Interviewer: The target is a DNA-directed DNA polymerase from ants (Formicidae), possibly just one domain of it.

Target sequence: MCDFLENAQIIKNSPLDPRNAFFGGQTGNIATRCDVAGTEKIRYIDVCSLYPYVLKTGAFPISHPKIYIGEECSKLIGVAPDFDFNSLEELIHCKILPPRDLFHPVLPYRIRDKLLFALCRSCCETFSQAECTHSLAEREFEGTWVSCELRKAVEKGYRVSKVSEIWQYEVTRYDPDTGQGGLFTGYINSFLQLKQEASGWPNECVNDEAKERYLREYEETEGIVLDKNNIAQNPGLRSVAKLCLNSFWGKFGQRSNLPNTEIVKNYQRLAALLTSPEHEITDILPVNDEVIYVSWRLRKEAVVASPQTNVVIAAFTTALARLKLYEHLELLNRRVLYYDTDSCIYISTGNPNEYEPRTGNFLGDMTDELES

Starting minibinder: MKEIDLAGASKEERKEFFKEVAKEQSFTLTVISETDDGKYVYLLLTLKDGTKYTIREPVSFYFFRR

Structure prediction before any mutation:
């Protein structure tokens, strides 16, 4: 009965376009009422440098993709219902059915320029807030996702029904035991080292033993050997290092040409920004005799479509970033009130047996925004 | 009653607003309406001291509960 219509839909679904795997940050507002009582407290936590963390620690493609279409996909992942996504880093075009009872949806879906996280395709298409009564076919999504998101989705109860196309990549990932690997680890480590050295010694480093312990802990955690001769407070240099860490993601994740802000401390850099044919200066703020804030964006003439590799890196990066936050969402579950990309508001009940995100100062640690 | 447009706010402005809301340790946030174009929702935020805000936000923040 539906073979003609299904064939028409199959024609519309080919080929895989990596731009369709590039979504955005995990966002949501869950609470309609919150009245904390007794030992309960509202907590506001952030992931420390979410995108630098993901760029340092994630798996990223280093090759052109090997492309599998139709029945050839079974060579990589098997057949329904026992698909296996565990061993590969891929872009996958598939049909997937969400579970009915999951509190935090895993997969993003884009419709009419809206990014939604939902358990029903038809509810997304109508923007319905009503209780879902749709059939399985009406709830099923079709789209392109990064394999790491699909692995999490299957873990949380999603069922993949059909895989139509796979782009398989060779990848690199930083190995902390060997100090090798990772596509962006060298860049992130260089500016993380600069930022950390420009921050000076932590207050607890009151003697040489504490300083050596700090250096050792930092090397063990981040894989970076700080140069103790360079450790001195330099707020300007620290701010530049932070901007370099944050602006690096902007090269891959830009969906629009939004302004960037750079802290400028020397005239050569300022002149380069002012005279660059590729940049449009949007604001200049003299902070003091030594520091100028410069806001800029690429001119329309210099804005190009991302190379296919850049958009794939952006898709992997945002998928990994969403999963980093999701680690906390799934454990906090119904205690979550609000979240936006790298941050989460939730109820802490005071029960020592409940999950509480650990706080810390290393990349990827959580920081408590209300106590600082 | 105050009116706040979070749909035009930067991520940093949104974080600062919700940081202040979280400091109150009590609030109620309810959807009042959607705009006719389907792009925005209006919300009523009520704080512990009875302060009320009418907030405009993108609809995408509130759909995922489906």
């Amino acid at each position: 009965m539906c073979d003609f219509l299904e064939n028409a839909q199959i024609i519309k679904n080919s080929p895989l376009d990596p731009r369709n795997a590039f979504f955005g940050g995990q966002t949501g507002n869950i609470a309609t009422r919150c009245d904390v009582a007794g030992t309960e407290k509202i907590r506001y936590i952030d992931v420390c440098s979410l995108y630098p963390y993901v760029l340092k620690t994630g798996a990223f493609p280093i090759s052109h993709p090997k492309i599998y279409i139709g029945e050839e996909c079974s060579k990589l992942i098997g057949v329904a219902p026992d698909f296996d996504f565990n061993s590969l880093e891929e872009l996958i075009h598939c049909k997937i059915l969400p579970p009915r009872d999951l509190f935090h949806p895993v997969l993003p879906y884009r419709i009419r320029d809206k990014l939604l996280f939902a358990l029903c395709r038809s509810c997304c298409e109508t923007f319905s807030q009503a209780e879902c009564t749709h059939s399985l076919a009406e709830r099923e999504f079709e789209g392109t996702w990064v394999s790491c998101e699909l692995r999490k989705a299957v873990e949380k109860g999603y069922r993949v029904s059909k895989v139509s196309e796979i782009w398989q990549y060779e990848v690199t990932r930083y190995d902390p035991d060997t100090g090798q690997g990772g596509l962006f680890t060298g860049y992130i480590n260089s500016f993380l080292q600069l930022k950390q050295e420009a921050s000076g010694w932590p207050n607890e480093c009151v003697n040489d033993e504490a300083k050596e312990r700090y250096l050792r802990e930092y090397e063990e955690t981040e894989g970076i050997v700080l140069d103790k001769n360079n450790i001195a407070q330099n707020p300007g240099l620290r701010s530049v290092a932070k901007l370099c860490l944050n602006s690096f993601w902007g090269k891959f994740g830009q969906r629009s040409n939004l302004p960037n802000t750079e802290i400028v401390k020397n005239y050569q850099r300022l002149a380069a920004l002012l005279t660059s044919p590729e940049h449009e200066i949007t604001d200049i703020l003299p902070v003091n005799d030594e520091v100028i804030y410069v806001s800029w964006r690429l001119r329309k003439e210099a804005v190009v479509a991302s190379p296919q590799t850049n958009v794939v890196i952006a898709a992997f990066t945002t998928a990994l970033a969403r999963l980093k936050l999701y680690e906390h969402l799934e454990l906090l579950n119904r205690r979550v009130l609000y979240y936006d990309t790298d941050s989460c508001i939730y109820i802490s009940t005071g029960n020592p047996n409940e999950y509480e995100p650990r706080t810390g100062n290393f990349l990827g640690d959580m920081t408590d925004e209300l106590e600082s | 009653m105050k009116e706040i447009d979070l749909a035009g706010a930067s991520k940093e402005e949104r974080k600062e607003f919700f940081k202040e809301v979280a400091k109150e340790q009590s609030f109620t946030l309810t959807v009042i309406s959607e705009t006719d174009d389907g792009k925005y929702v209006y919300l009523l935020l009520t704080l512990k001291d009875g302060t009320k805000y009418t907030i405009r936000e993108p609809v995408s923040f509130y759909f995922f509960r489906r």

Designer: All structures and binding effects here are computed, not measured.

Interviewer: The first step is Phe64Tyr, in the binder's tail loop. Would you expect it to loosen the hold on the target?

Designer: No, the predicted hold is essentially unchanged. Phe64 rests against the target's Ile30, whereas tyrosine, with its added hydroxyl, lies against Pro105. One nonpolar contact seems to replace another, and the starting design remains the incumbent.

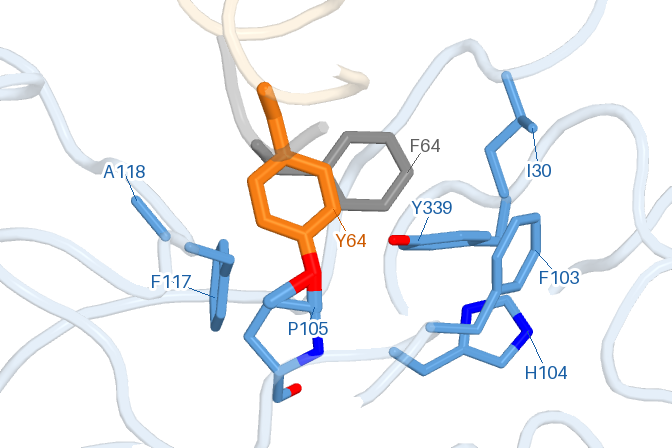
Phe64Tyr near the target's Ile30 and Pro105, with the old side chain gray, the new one orange and target residues blue. Only one of the repeated predictions is pictured each time, with dashes for its possible hydrogen bonds; the text counts only contacts that most of the models share.

Interviewer: What happens to binding if we go with Phe64Met?

Designer: Nothing much, by the prediction. The flexible methionine gives up the ring's packing on Ile30 and only grazes that residue and others nearby, including Pro105. That suggests the packing is worth little. Phe64 stays.

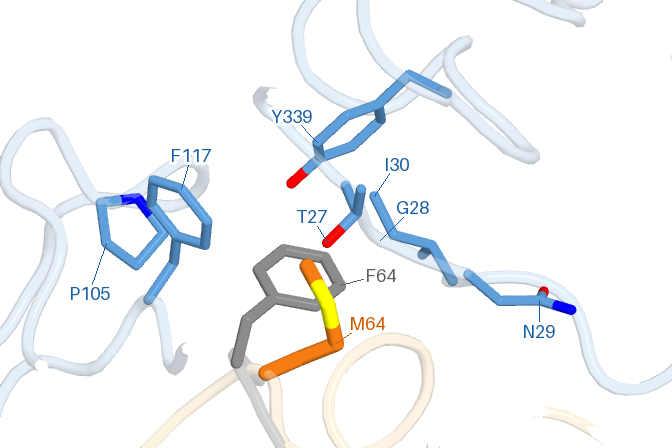
Phe64Met, with the target's Asn29, Ile30 and Pro105.

Interviewer: Can you tell me whether binding gets worse or better with Phe64Ile?

Designer: Most likely neither, according to the model. Isoleucine leaves Ile30 and just brushes the target's Phe127, Ser128 and Gln129. The binder's Tyr62 shifts from Asn29 to Gln129, and its Lys15 gains a salt bridge to Glu369. The tail appears able to rearrange at little cost, and the incumbent stands.

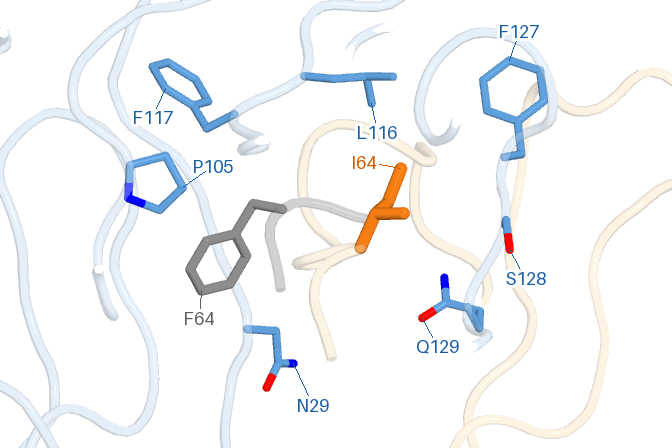
Phe64Ile, with the target's Phe127, Ser128 and Gln129.

Interviewer: Is the Phe18His variant, in the binder's first helix, predicted to be the better binder?

Designer: Yes, it is predicted better. Phenylalanine packs only on the target's Tyr338, while histidine also fits against Tyr44 and Ile345. I infer that the smaller ring settles more easily among these strand residues. The binder's Ser26 also gains a hydrogen bond to the backbone of Cys34. This variant becomes the incumbent.

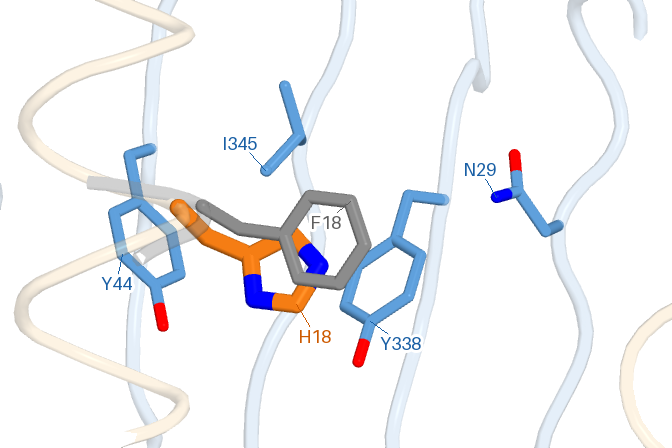
Phe18His, with the target's Tyr44, Tyr338 and Ile345.

Interviewer: Does Ser60Glu, in the tail loop, give better affinity than the incumbent has?

Designer: Yes, the computed affinity is better. Serine hardly reaches the target, but the longer glutamate lies against the target's Lys114. A negative charge beside a lysine is plausibly favorable, although this model shows no salt bridge between them. The binder's Arg65 also gains packing on Ala118 and Cys123, while its Lys15 loses a salt bridge to Asp342. Glu60 is carried forward with His18.

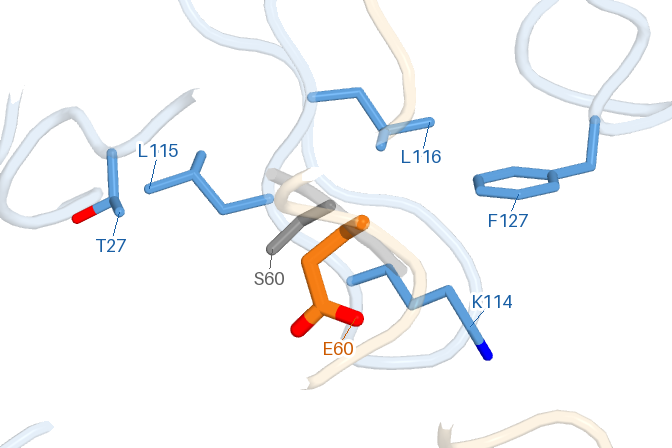
Ser60Glu, with the target's Lys114, Leu115 and Leu116.

Interviewer: Back in the helix, would you expect His18Tyr to loosen the hold?

Designer: Yes, it is predicted to loosen greatly. Tyrosine keeps the contact with the target's Tyr338 and forms a hydrogen bond to Asn29, but loses Tyr44 and Ile345. The binder's Arg14 also loses its hydrogen bond to Tyr338 and its salt bridge to Asp340. The larger ring probably cannot sit where histidine does, and disturbs the helix's other contacts. His18 stays.

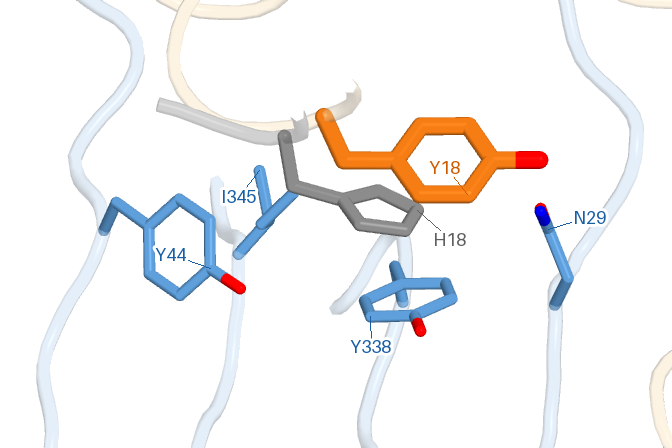
His18Tyr, with the target's Asn29, Tyr44, Tyr338 and Ile345.

Interviewer: What happens if we combine Phe27Asn, in a binder strand, with Arg65Trp, in the tail?

Designer: Predicted binding gets much weaker. Asn27 keeps the backbone hydrogen bond with the target's Cys34, but loses the ring's packing on Ala31, Arg33 and Cys34. Trp65 adds packing on Leu119 and Cys132 while giving up arginine's hydrogen bonds to the backbone of Gln129 and Ala130. The binder's His18 also slips off Tyr44 and Ile345. Either mutation could be responsible, and neither is kept.

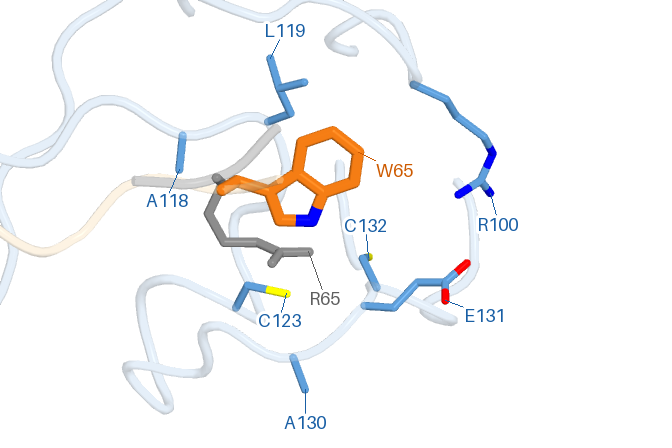
Arg65Trp, with the target's Ala118, Leu119, Cys123 and Cys132.

Interviewer: Does binding get worse or better with His18Met?

Designer: Most likely neither, as modelled. Methionine packs on the target's Tyr44, Tyr338 and Ile345, just as histidine does. So the site apparently needs no ring, and a slim, flexible chain can fill it. The incumbent keeps His18.

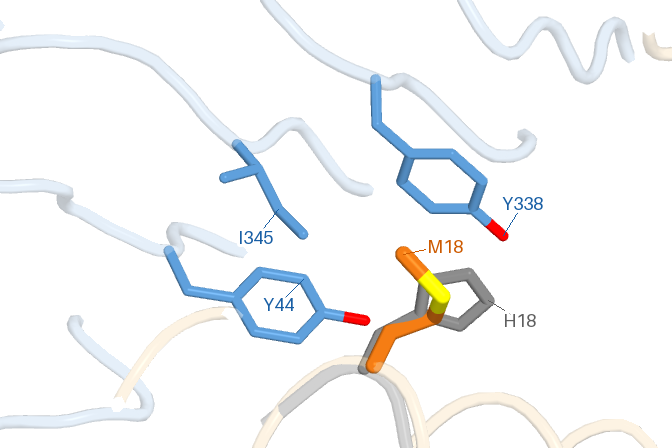
His18Met, with the target's Tyr44, Tyr338 and Ile345.

Interviewer: Is the variant with both Phe61Asn and Arg65His, in the tail, predicted to be the better binder?

Designer: Yes, it is predicted better. Asn61 preserves phenylalanine's packing on the target's Thr27 and its backbone pairing with Asn29, and adds a further hydrogen bond to Asn29. His65 rests on Gln129, giving up arginine's packing on Ala118 and Cys123 and its hydrogen bonds to the target backbone.

Elsewhere, the binder's Glu57 gains a hydrogen bond to Asn29, and its Lys15 regains the salt bridge to Asp342. Polar partners may suit Asn29, but the credit cannot be divided between the mutations. Both enter the incumbent.

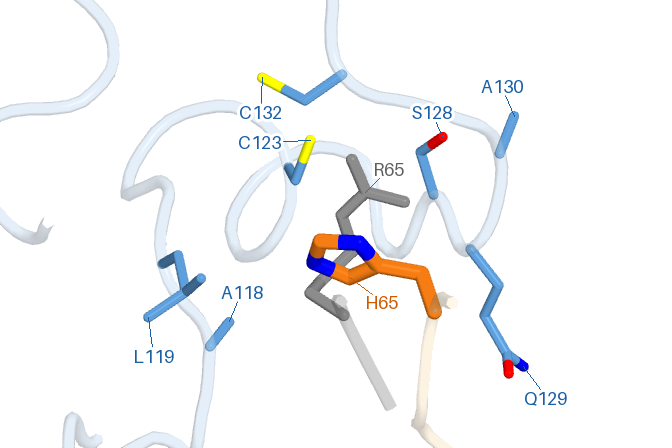
Arg65His, with the target's Ala118, Cys123, Gln129 and Ala130.

Interviewer: Does His18Asn give better affinity than this incumbent?

Designer: No, the predicted affinity is about equal. Asparagine retains the packing on the target's Tyr44, Tyr338 and Ile345, and adds a hydrogen bond to Tyr338 that brings no clear gain. With polar asparagine and nonpolar methionine both tolerated, fit seems to matter more than polarity. His18 remains.

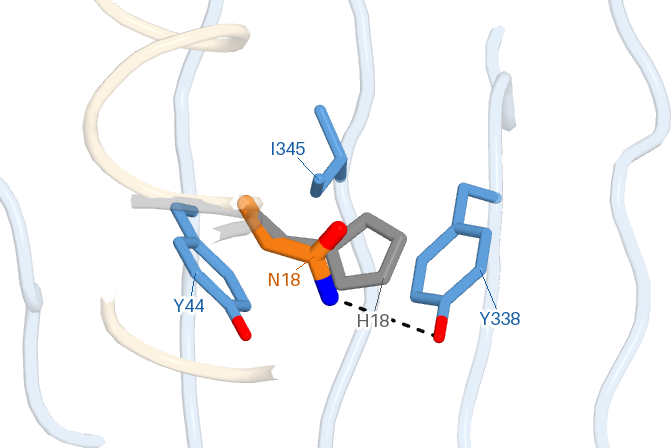
His18Asn, with the target's Tyr44, Tyr338 and Ile345.

Interviewer: Would you expect Glu60Phe to loosen the hold?

Designer: Yes, the modelled hold is far looser. Like glutamate, phenylalanine packs on the target's Lys114, and it also reaches Leu116 and Phe127, while the binder's Val59 loses touch with Lys114. The added hydrophobic contact does not explain such a drop. Removing the negative charge beside the lysine may, as might crowding by the ring. Glu60 stays.

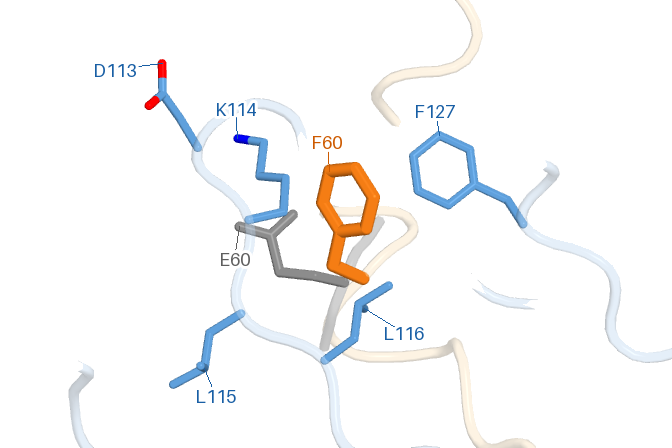
Glu60Phe, with the target's Lys114, Leu116 and Phe127.

Interviewer: What happens to binding with Glu60His?

Designer: It is predicted to weaken, though less severely. Histidine still lies on the target's Lys114, but the binder's Val59 loses both Lys114 and Phe127, and its Lys15 loses the salt bridge to Asp342. Serine, phenylalanine and histidine all trail glutamate, which is consistent with a preference for negative charge here. The incumbent is unchanged.

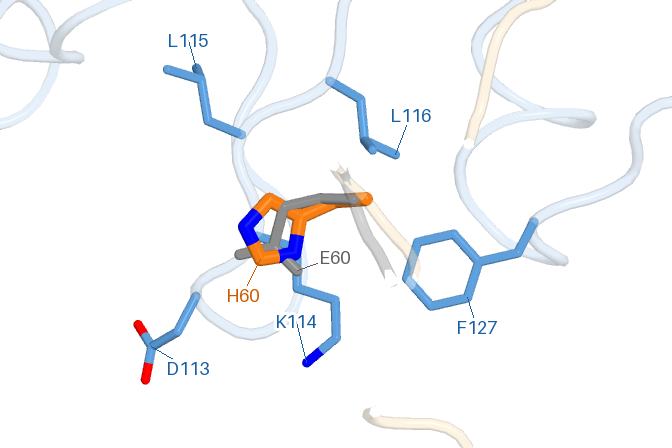
Glu60His, with the target's Asp113, Lys114 and Phe127.

Interviewer: Does binding get worse or better with Lys19Ala, in the first helix?

Designer: The prediction says most likely neither. Alanine still touches the target's Tyr44, although the binder's Ala22 loses contact with Ile345. Lysine's length and charge seem dispensable, perhaps because the part nearest the backbone supplies the packing. With no gain, Lys19 stays.

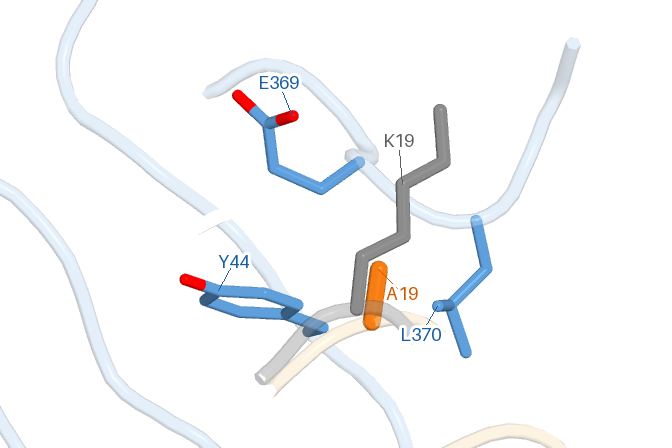
Lys19Ala, with the target's Tyr44, Glu369 and Leu370.

Interviewer: Is the variant with Phe27Leu in the strand and Phe63Ala in the tail predicted to be the better binder?

Designer: No, it is predicted far worse. Leu27 keeps the backbone bond with the target's Cys34 but loses the packing on Ala31, Arg33 and Cys34. Ala63 makes a backbone hydrogen bond with Asn29, yet abandons the largely hydrophobic patch of Leu116, Ala118, Cys124, Phe127 and Gln129. Stripping away both rings probably leaves too much surface uncovered, though their separate costs are unknown. Even a new salt bridge from the binder's Glu60 to Lys114 fails to compensate, and neither mutation is kept.

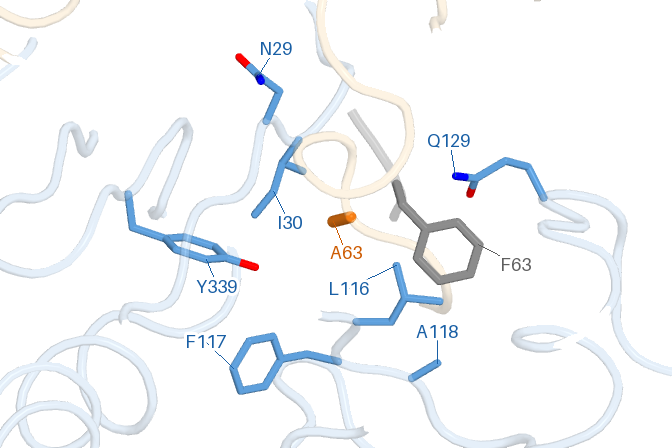
Phe63Ala, with the target's Asn29, Leu116, Ala118 and Gln129.

Interviewer: Which design comes out best overall?

Designer: The incumbent carrying Phe18His, Ser60Glu, Phe61Asn and Arg65His. It is predicted to bind far better than the start, and its modelled interface is confident.

Final sequence: MKEIDLAGASKEERKEFHKEVAKEQSFTLTVISETDDGKYVYLLLTLKDGTKYTIREPVENYFFHR

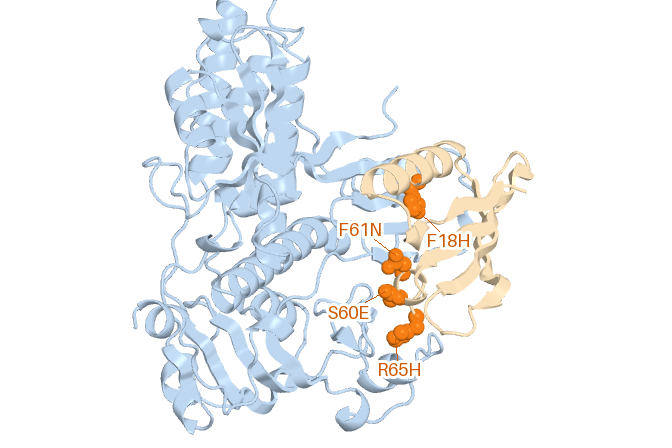
The whole final complex, with the target pale blue, the binder pale orange and the side chains that differ from the start as orange spheres.

Interviewer: What does this target want from a binder?

Designer: In the helix, the predictions favor a compact or flexible side chain at binder position 18, nestled among the target's Tyr44, Tyr338 and Ile345. Histidine, methionine and asparagine all serve, while phenylalanine and especially tyrosine are best avoided. The binder's Lys11, Arg14 and Lys15 supply positive charge to the target's Asp46, Asp340 and Asp342, though none is varied here.

In the strand, binder positions 27 and 29 pair backbone to backbone with the target's Cys34 and Thr32. The predictions favor keeping Phe27, and Phe63 on its hydrophobic patch, with the caveat that each is only replaced alongside another mutation.

In the tail, they favor glutamate at position 60, beside the target's Lys114, and Asn61 with His65 as a pair, against Asn29 and Gln129 respectively. Positions 19 and 64 tolerate the substitutions tried. Avoid aromatic rings at 60, and avoid judging a mutation by an added contact alone, since a new hydrogen bond or broader packing can come with much weaker predicted binding.